# Shaping a minibinder against THEM4

The target is acyl-coenzyme A thioesterase THEM4.

Target sequence: MTDSIPAGFIPWLPKSQFMRHLTDLGAFYRREADNVLALRVNAAHGNMHGMAHGGLLATFADSALGFVIAEQAHVSVVTAQMSVEYLNAVKPGDWLEAHVQIDKQGKRLIYATCLLQVEGRSMLKASAVFAVRHAAVPASDG

Starting binder sequence: SDAEDQKEPDLDAGFTMANIARGFVEDVKSEAREHGGLLPLEDQRIFRRLFNQLFAAATEERDRRRLLKGKKIIDSGTYVPAADQ

Modelled complex:
């Protein structure tokens, strides 16, 4: 099993206490150019069958969504809803990347999608709605 | 405090399905308004998908009815503020 880190990625330290505790299972990484988050899946991430735990995958997707929204939209948000589709099993050794797209930034809600991918293959899709706190940062053309 | 500490706000008016439904309709109306009352086709597609997601999650009849007001605008692609469709 290789421990190589693909070019362009540096260690990423999550801000939330929950995600910081998850670093005990393995480091997270961030691609500097576009804020793709990633981790090298290992046995500590495993479910009873030795594949990455579905709850871990959903947590990673939610964290990636929150991170990218904070970086790109510059508003305070909370997750209102997240729908998860499990597409393919993720196994130890996989380099798992979280690719986030903001589908629409409204004044009150932000709509975004996260694809978890291994070598370009989609393993999980999360479709999420975030509520803008205070609705107090309406878009301004000023 | 940082943004993550704000996940437990005072939710009297904020973090409820009723407020999310209102926010959805407001976003649809606002987007149409910014384009002269005509909702762009790409936005119709995005909002329709998101309507389906929110509608499936809503359990209260009032919230479902409000979401349907937004869907009406999405499906027609138009919003006429004075008529409040």
């Amino acid at each position: 099993m290789t421990d190589s880190i693909p070019a362009g990625f540096i260690p990423w330290l999550p801000k939330s206490q929950f995600m910081r505790h998850l670093t005990d299972l393995g480091a997270f990484y961030r691609r500097e150019a576009d804020n793709v988050l990633a981790l090298r899946v290992n046995a500590a991430h495993g479910n009873m069958h030795g594949m990455a735990h579905g709850g871990l995958l959903a947590t990673f997707a939610d964290s990636a969504l929150g991170f990218v929204i904070a970086e790109q939209a510059h508003v305070s948000v909370v997750t209102a809803q997240m729908s998860v589709e499990y597409l393919n099993a993720v196994k130890p050794g996989d380099w798992l990347e979280a690719h986030v797209q903001i589908d629409k930034q409204g004044k009150r809600l932000i709509y975004a999608t996260c694809l978890l991918q291994v070598e370009g293959r989609s393993m999980l899709k999360a479709s999420a709605v975030f509520a803008v706190r205070h609705a107090a940062v309406p878009a301004s053309d000023g | 405090s940082d943004a993550e500490d704000q996940k437990e706000p005072d939710l009297d008016a904020g973090f409820t399905m009723a407020n999310i439904a209102r926010g959805f309709v407001e976003d649809v109306k606002s987007e149409a308004r910014e384009h002269g009352g005509l909702l762009p086709l790409e936005d119709q597609r995005i909002f329709r998908r998101l309507f389906n997601q929110l509608f499936a999650a809503a359990t209260e009849e009032r919230d479902r009815r409000r979401l349907l007001k937004g869907k009406k605008i999405i499906d027609s692609g138009t919003y006429v503020p004075a008529a409040d469709q």

Every structure here is a computed model, and every binding outcome is a prediction rather than a measurement.

## The binder's loop before helix 2

Would a binder carrying p.Phe15Val outcompete the starting design for the target? Yes, it is predicted to. In the binder's loop, Phe15 rests against target Val78. The smaller valine keeps that contact and also reaches target Ala80 as the binder shifts position. A compact, branched side chain may simply sit better on this nonpolar patch. The variant becomes the incumbent, the best design so far and the basis for the next step.

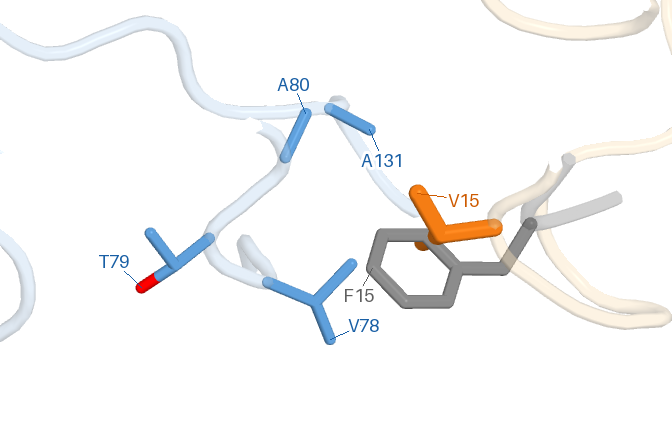
The p.Phe15Val swap, with the old side chain in gray, the new one in orange, and target Val78, Thr79, Ala80 and Ala131 in blue. In every panel, a dashed line is a polar contact in that particular model; only those that persist from model to model count as bonds in the text.

What is the net effect on predicted binding when the incumbent takes p.Val15Asn? A net loss. Asparagine gives up valine's contacts with target Val78 and Ala80 and finds no lasting partner, while binder Gln53 loses a backbone hydrogen bond with target Gln81. The two side chains are similar in size, so polarity is the likely problem. Val15 stays.

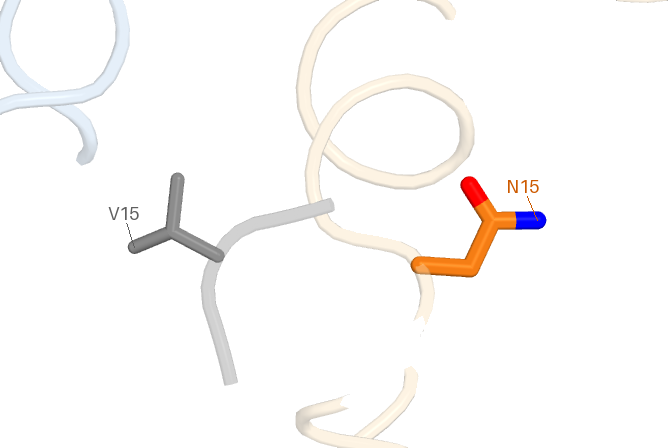
The p.Val15Asn swap, with the old binder laid onto the new pose and no target residue near enough to draw.

Suppose someone claims that p.Leu11Phe with p.Arg49Lys improves predicted binding: would you agree? The predictions agree. In the binder's loop, Leu11 has no lasting contact, whereas Phe11 lies against target Arg108, Leu109 and Ala131. On binder helix 3, Arg49 only grazes target Tyr111, and Lys49 has no regular partner in this model. The ring's added packing is a plausible cause, although the step cannot separate the swaps. Both are carried forward.

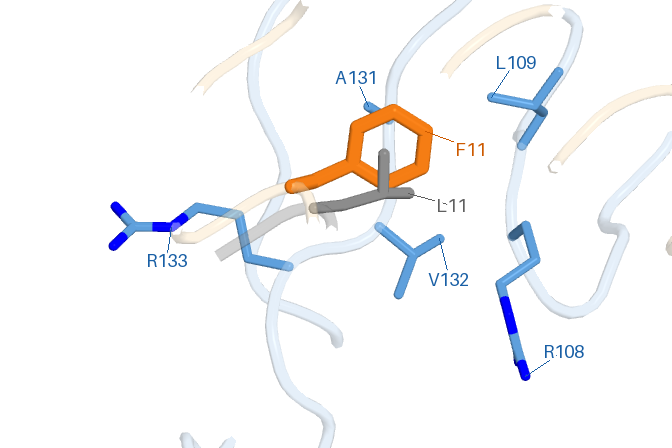
The p.Leu11Phe swap beside target Arg108, Leu109, Ala131, Val132 and Arg133.

## Around helix 2 and the target's basic loop

Would a variant with p.Asp12Glu and p.Asp27Asn outcompete the incumbent? No, it is predicted to lose by a wide margin. In the binder's loop, Glu12 keeps aspartate's salt bridge to target Arg133, adds packing there and on His134, and hydrogen-bonds to that histidine. On helix 2, Asn27 retains the hydrogen bonds to the target backbone at Lys107, Arg108 and Leu109, while some packing moves from Arg108 to Leu109. Target Lys107 leaves binder Ser30 and forms a salt bridge with binder Glu26.

These contacts hardly explain so large a loss. Aspartate's negative charge may matter beside this positively charged loop, but either swap could contribute, and neither is kept.

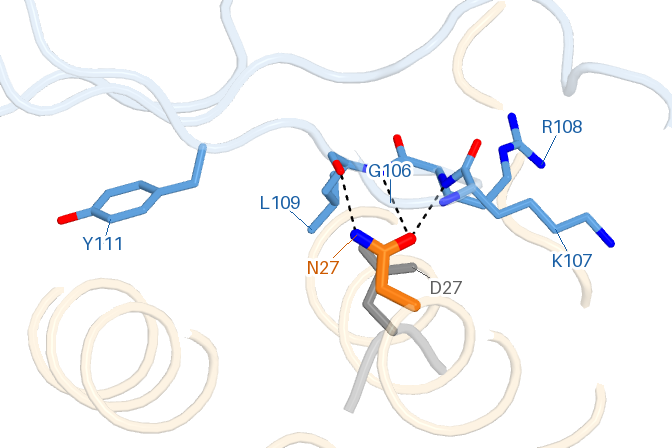
The p.Asp27Asn swap beside target Gly106, Lys107, Arg108, Leu109 and Tyr111.

What happens to predicted binding with p.Asp27His and p.Glu31Trp together? It falls sharply. In the incumbent, Asp27 holds the backbone of the target's loop and Glu31 forms a salt bridge with target Lys104. The variant cannot be placed reliably on the target, so its contacts are unknown. Trading both helix 2 acids for rings probably spoils charge pairing and fit. The incumbent stands.

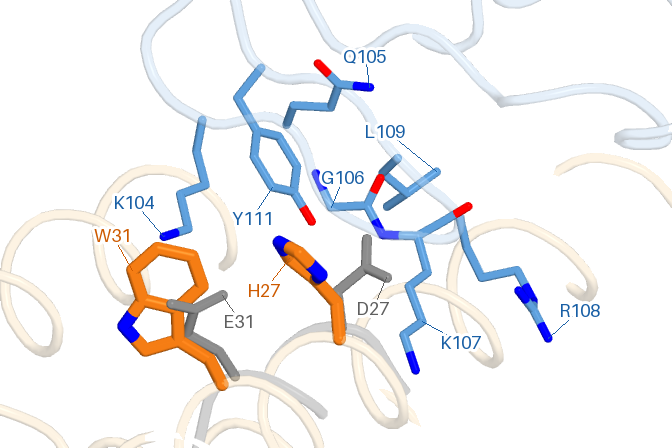
The p.Asp27His and p.Glu31Trp variant laid onto the earlier pose, near target Lys104 through Leu109 and Tyr111.

Would you accept the claim that p.Glu8Asp with p.Ile20Val makes a better binder in the models? They disagree, putting it about equal. In the binder's loop, the shorter Asp8 loses glutamate's salt bridge to target Arg108. On helix 2, Val20 meets target Leu109 where isoleucine meets Ala80. Binder Asp12 also loses its bridge to target Arg133, and binder Ser30 its packing against target Lys107. These contacts appear dispensable here, but the swaps bring no gain and are set aside.

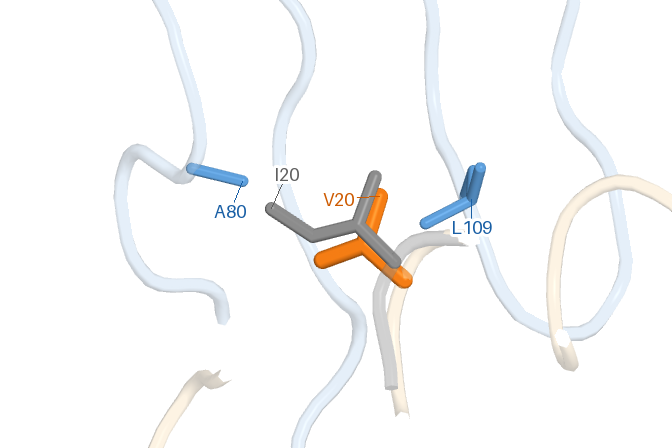
The p.Ile20Val swap with target Ala80 and Leu109.

Would the p.Phe24His variant beat the incumbent to the target? No, it is expected to lose. Phe24 on binder helix 2 brushes target Leu109 and Tyr111. Histidine brushes only Leu109, and binder Gln53 stops resting against target Ser127. Even with such light contact, a nonpolar ring may fill this space better than a smaller, polar one. Phe24 remains.

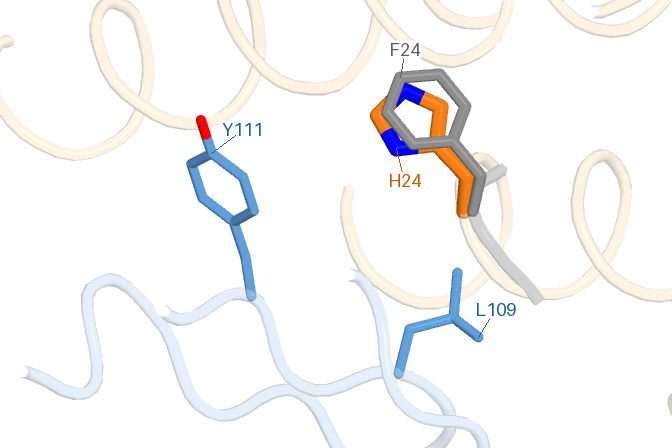
The p.Phe24His swap with target Leu109 and Tyr111.

## Along helices 2 and 3

What is the net effect of p.Gly23Ala together with p.Gln53Leu? Essentially none on predicted binding. On binder helix 2, Ala23 settles against target Arg108 and Leu109, which glycine only skims. On helix 3, Leu53 still touches target Gln81 and makes a backbone hydrogen bond with it, but lacks glutamine's side-chain bonding and its contacts with target Ser127.

Meanwhile, target Arg108 parts from binder Phe11 and gains a salt bridge with binder Asp27 and a hydrogen bond with binder Ser30, which drops its bond to target Lys107. Gains and losses may cancel, and the incumbent is unchanged.

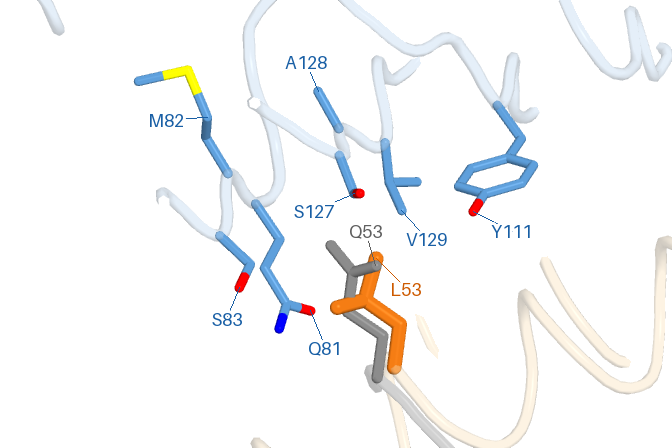
The p.Gln53Leu swap among target residues including Gln81, Ser83, Ser127 and Val129.

Is it fair to expect better binding from p.Glu34Ile? No, the prediction is worse binding. Glu34 on binder helix 2 lightly touches target Lys107, while isoleucine has no consistent partner. Binder Ser30 also loses its hydrogen bond and packing with that lysine. An acid can attract a lysine without a fixed salt bridge, which may be the value of Glu34. It stays.

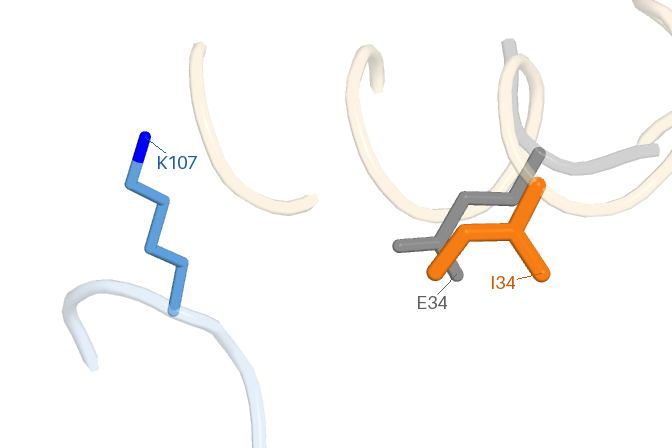
The p.Glu34Ile swap near target Lys107.

Would p.Glu34Met with p.Leu54Tyr outcompete the incumbent? No, the pair is predicted to do far worse. Binder Glu34 grazes target Lys107, and Leu54 on helix 3 grazes target Gln81 and Val129. After the swaps, no trustworthy arrangement of the complex emerges. Methionine removes a charge and tyrosine may crowd the target's strands, but there are no contacts to confirm either explanation. Both swaps are dropped.

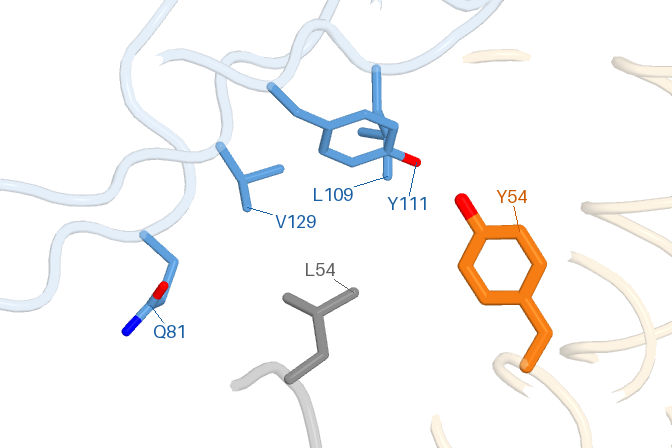
The p.Leu54Tyr swap, with the variant laid onto the earlier pose, near target Gln81, Leu109, Tyr111 and Val129.

Where does p.Gly23Trp leave predicted binding overall? At a net loss. Tryptophan presses against target Arg108 and Leu109, which glycine scarcely reaches, and binder Val15 gains contact with target Ala131. However, binder Arg22 now lies near the like-charged target Arg108, and binder Asp27 loses its packing there. The salt bridge from binder Asp12 to target Arg133 goes, as does the hydrogen bond from binder Ser30 to target Lys107. Since alanine is tolerated in an earlier pair, the likely trouble is bulk that disturbs the neighbors. Gly23 is retained.

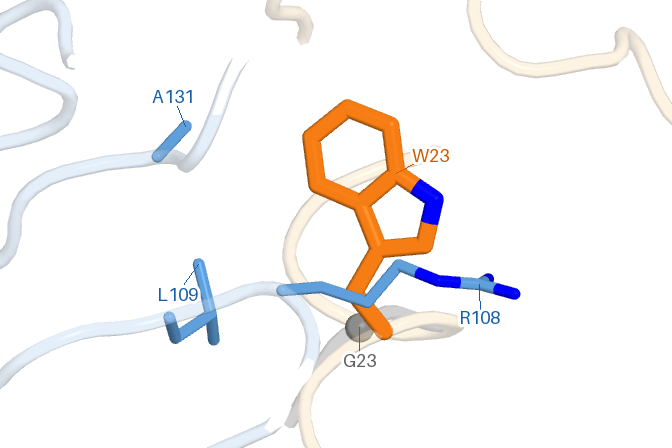
The p.Gly23Trp swap beside target Arg108, Leu109 and Ala131.

Would you agree that p.Ser30Trp improves modeled binding? The models disagree, finding it about equal. Ser30 on binder helix 2 both touches and hydrogen-bonds to target Lys107, and tryptophan keeps only the packing. There seems to be room for a ring here, and contact with lysine's hydrocarbon chain may offset the missing bond. The incumbent keeps serine.

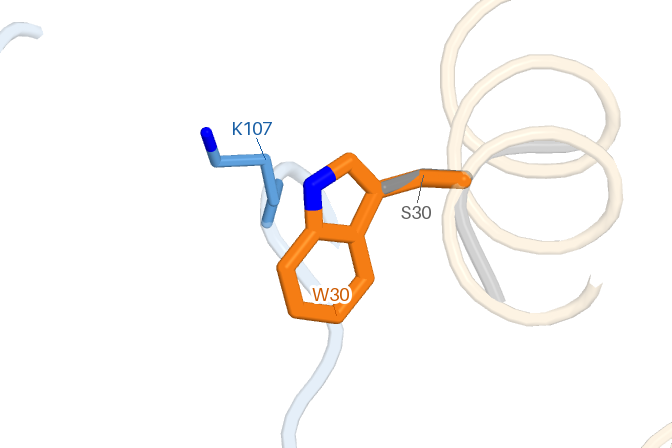
The p.Ser30Trp swap beside target Lys107.

## Helix 3 and the target's strands

Would the p.Asp43Gln variant outcompete the incumbent? No, it is predicted to lose. The salt bridge from binder Asp43 to target Lys104 becomes a hydrogen bond from a neutral amide, and binder Glu31 no longer rests against that lysine. This suggests that Lys104 is better served by an opposite charge than by a merely polar partner. Asp43 stays.

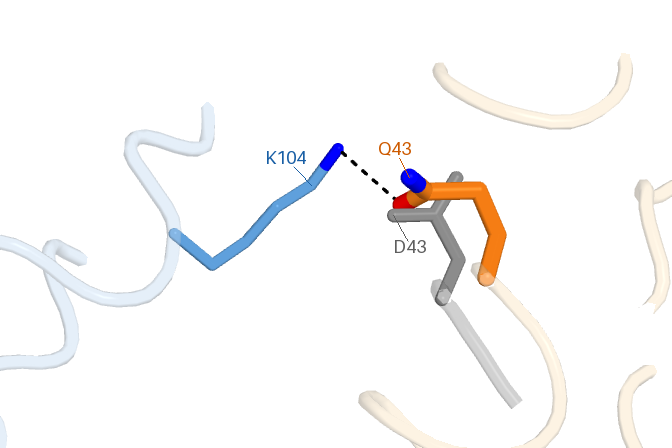
The p.Asp43Gln swap beside target Lys104.

What is the net result of combining p.Glu8Arg with p.Gln53Ser? A loss in predicted binding. Binder Arg8 forfeits glutamate's salt bridge to target Arg108 and finds no replacement. Binder Ser53 still hydrogen-bonds with target Gln81, but loses glutamine's packing there and all contact with target Ser127. The binder shifts, and its Phe11 comes away from target Arg108. Charge reversal, shorter reach or both could be responsible, and neither swap is kept.

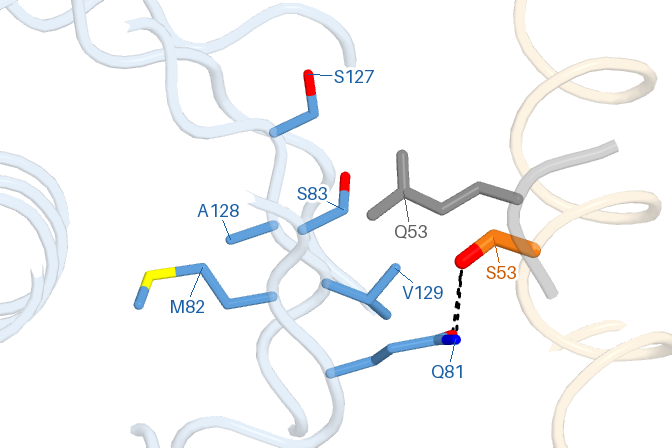
The p.Gln53Ser swap beside target Gln81 through Ser83 and Ser127 through Val129.

Suppose the claim is that p.Leu50Tyr improves predicted binding: does it hold? Yes, and by a large margin. Binder Leu50 leans only on target Tyr111. Tyrosine keeps that contact, extends its packing to target Asp103, Ser127 and Val129, and hydrogen-bonds to target Asp103, Thr113 and the backbone of Ala112. Binder Phe24 and Asp27 also close in on target Tyr111, with Asp27 hydrogen-bonding to it, although binder Ser30 loses its bond to target Lys107.

A ring tipped with a hydroxyl seems well matched to this partly nonpolar, partly polar surface. The variant becomes the incumbent.

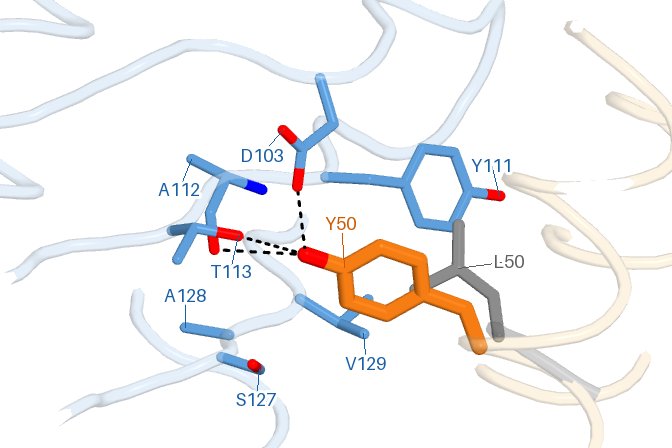
The p.Leu50Tyr swap among target residues including Asp103, Tyr111, Ala112, Thr113, Ser127 and Val129.

## Across the face of both helices

Would p.Ile20Leu outcompete this incumbent? Probably not, as the predictions look evenly matched. Leucine keeps isoleucine's contact with target Ala80 and adds target Leu109. Together with the earlier valine variant, this suggests that binder position 20 accepts several aliphatic shapes, and that an extra contact need not help. Ile20 remains.

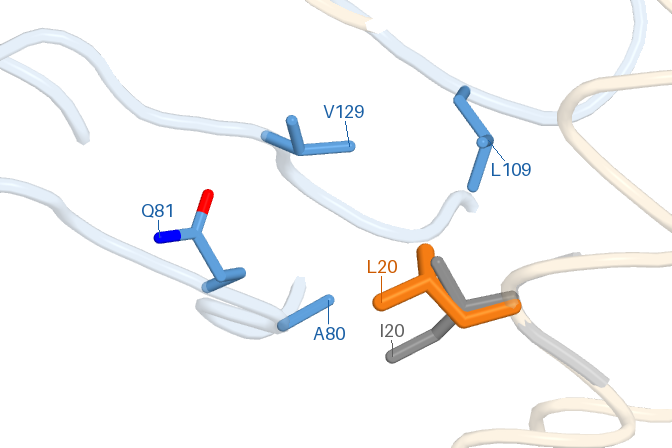
The p.Ile20Leu swap near target Ala80, Gln81, Leu109 and Val129.

What net change comes from p.Gly23Ala with p.Gln53Met? Predicted binding stays about the same. Binder Ala23 makes firmer contact with target Leu109 than glycine does. Binder Met53 loses glutamine's hydrogen bonds to target Gln81 and Ser127, but keeps its packing and spreads onto target Ala128 and Val129. Binder Asp12 gains contact with target His134, while binder Asp27 loses its packing against target Arg108 and its bonds to the backbone of Arg108 and Leu109. Added packing may compensate for lost hydrogen bonds. Neither swap is adopted.

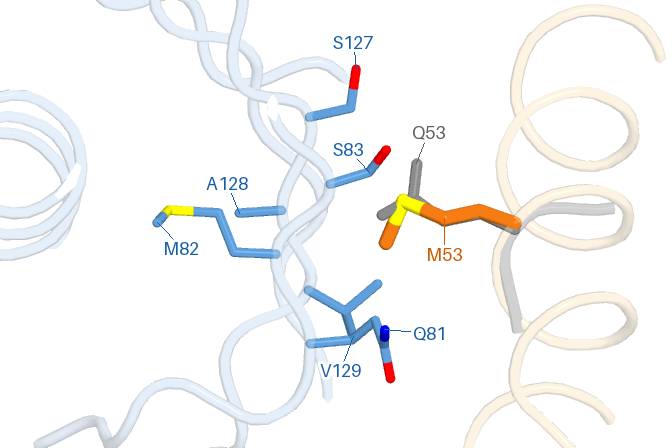
The p.Gln53Met swap beside target Gln81 through Ser83 and Ser127 through Val129.

Would you side with a claim that p.Asp27Gln binds better in the models? They disagree and predict weaker binding. Binder Gln27 still touches target Gly106 and Tyr111 and hydrogen-bonds to the tyrosine. It loses aspartate's packing against target Lys107 and Arg108, along with the bonds to the target backbone from Lys107 to Leu109. This lone swap supports the inference that a short, charged side chain suits the loop, in line with the earlier asparagine and histidine pairs. Asp27 is kept.

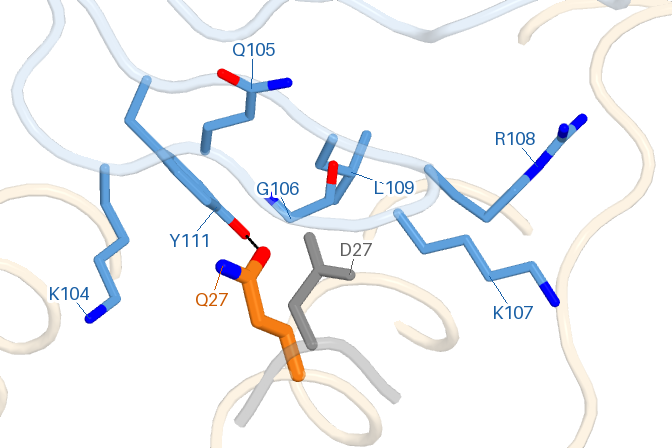
The p.Asp27Gln swap beside target Lys104 through Leu109 and Tyr111.

Would the p.Ile46Val variant win out over the incumbent? Probably not, since the two are predicted to bind about equally. On binder helix 3, either side chain sits against target Asp103, so isoleucine's extra carbon appears to add little. The incumbent keeps Ile46.

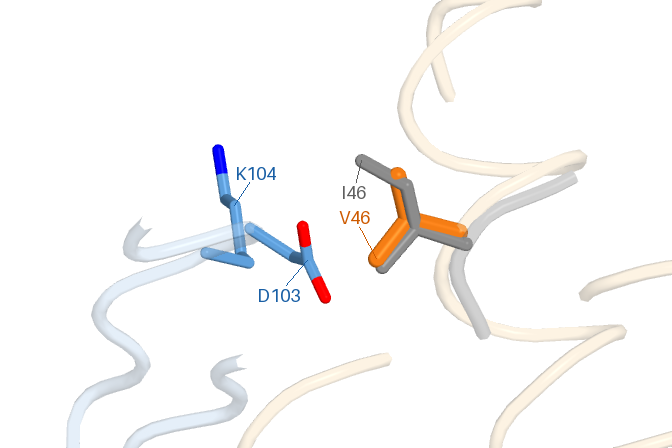
The p.Ile46Val swap beside target Asp103 and Lys104.

## The whole interface

The best design overall carries p.Leu11Phe, p.Phe15Val, p.Arg49Lys and p.Leu50Tyr, and is predicted to bind far better than the starting design.

Final sequence: SDAEDQKEPDFDAGVTMANIARGFVEDVKSEAREHGGLLPLEDQRIFRKYFNQLFAAATEERDRRRLLKGKKIIDSGTYVPAADQ

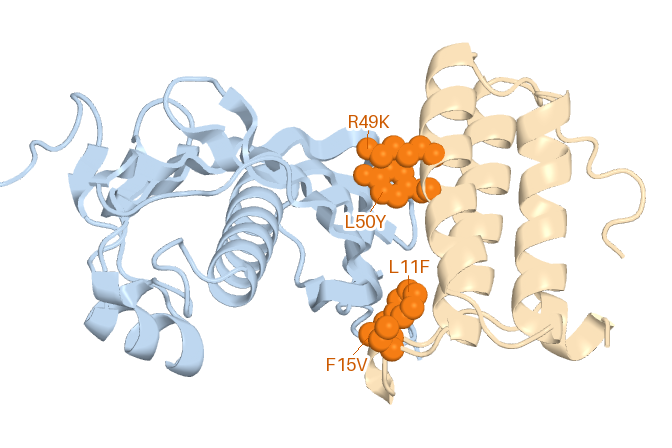
The final complex, with the target in pale blue, the binder in pale orange, and side chains that differ from the start as orange spheres.

Against THEM4's strands, the predictions favor tyrosine at binder position 50, where it can lie against target Tyr111 while hydrogen-bonding to Asp103, Ala112 and Thr113. They also favor a compact nonpolar residue at binder position 15 and phenylalanine over histidine at 24. Binder Phe11 and Lys49 are supported only as a pair. In the final model, Phe11 covers target Arg108, Leu109 and Ala131, while Lys49 forms a salt bridge with target Asp103 and hydrogen-bonds to Thr113 and Ser127, despite the nearby positive charge of target Lys125.

Along the target's basic stretch, the predictions favor acids on the binder: Asp27 against the loop backbone, Asp43 paired with target Lys104, and Glu34 near target Lys107. Binder Glu31 also bridges to Lys104, though it is never changed alone. Binder positions 20, 30 and 46 tolerate the swaps tried, and position 53 accepts leucine or methionine in place of glutamine, at least alongside Ala23.

The predictions argue against neutralizing those acids, placing polar residues at binder positions 15 or 24, or putting tryptophan at 23. Paired swaps also give reason for caution with arginine at 8, glutamate at 12, serine at 53 and tyrosine at 54, although their individual effects remain unresolved.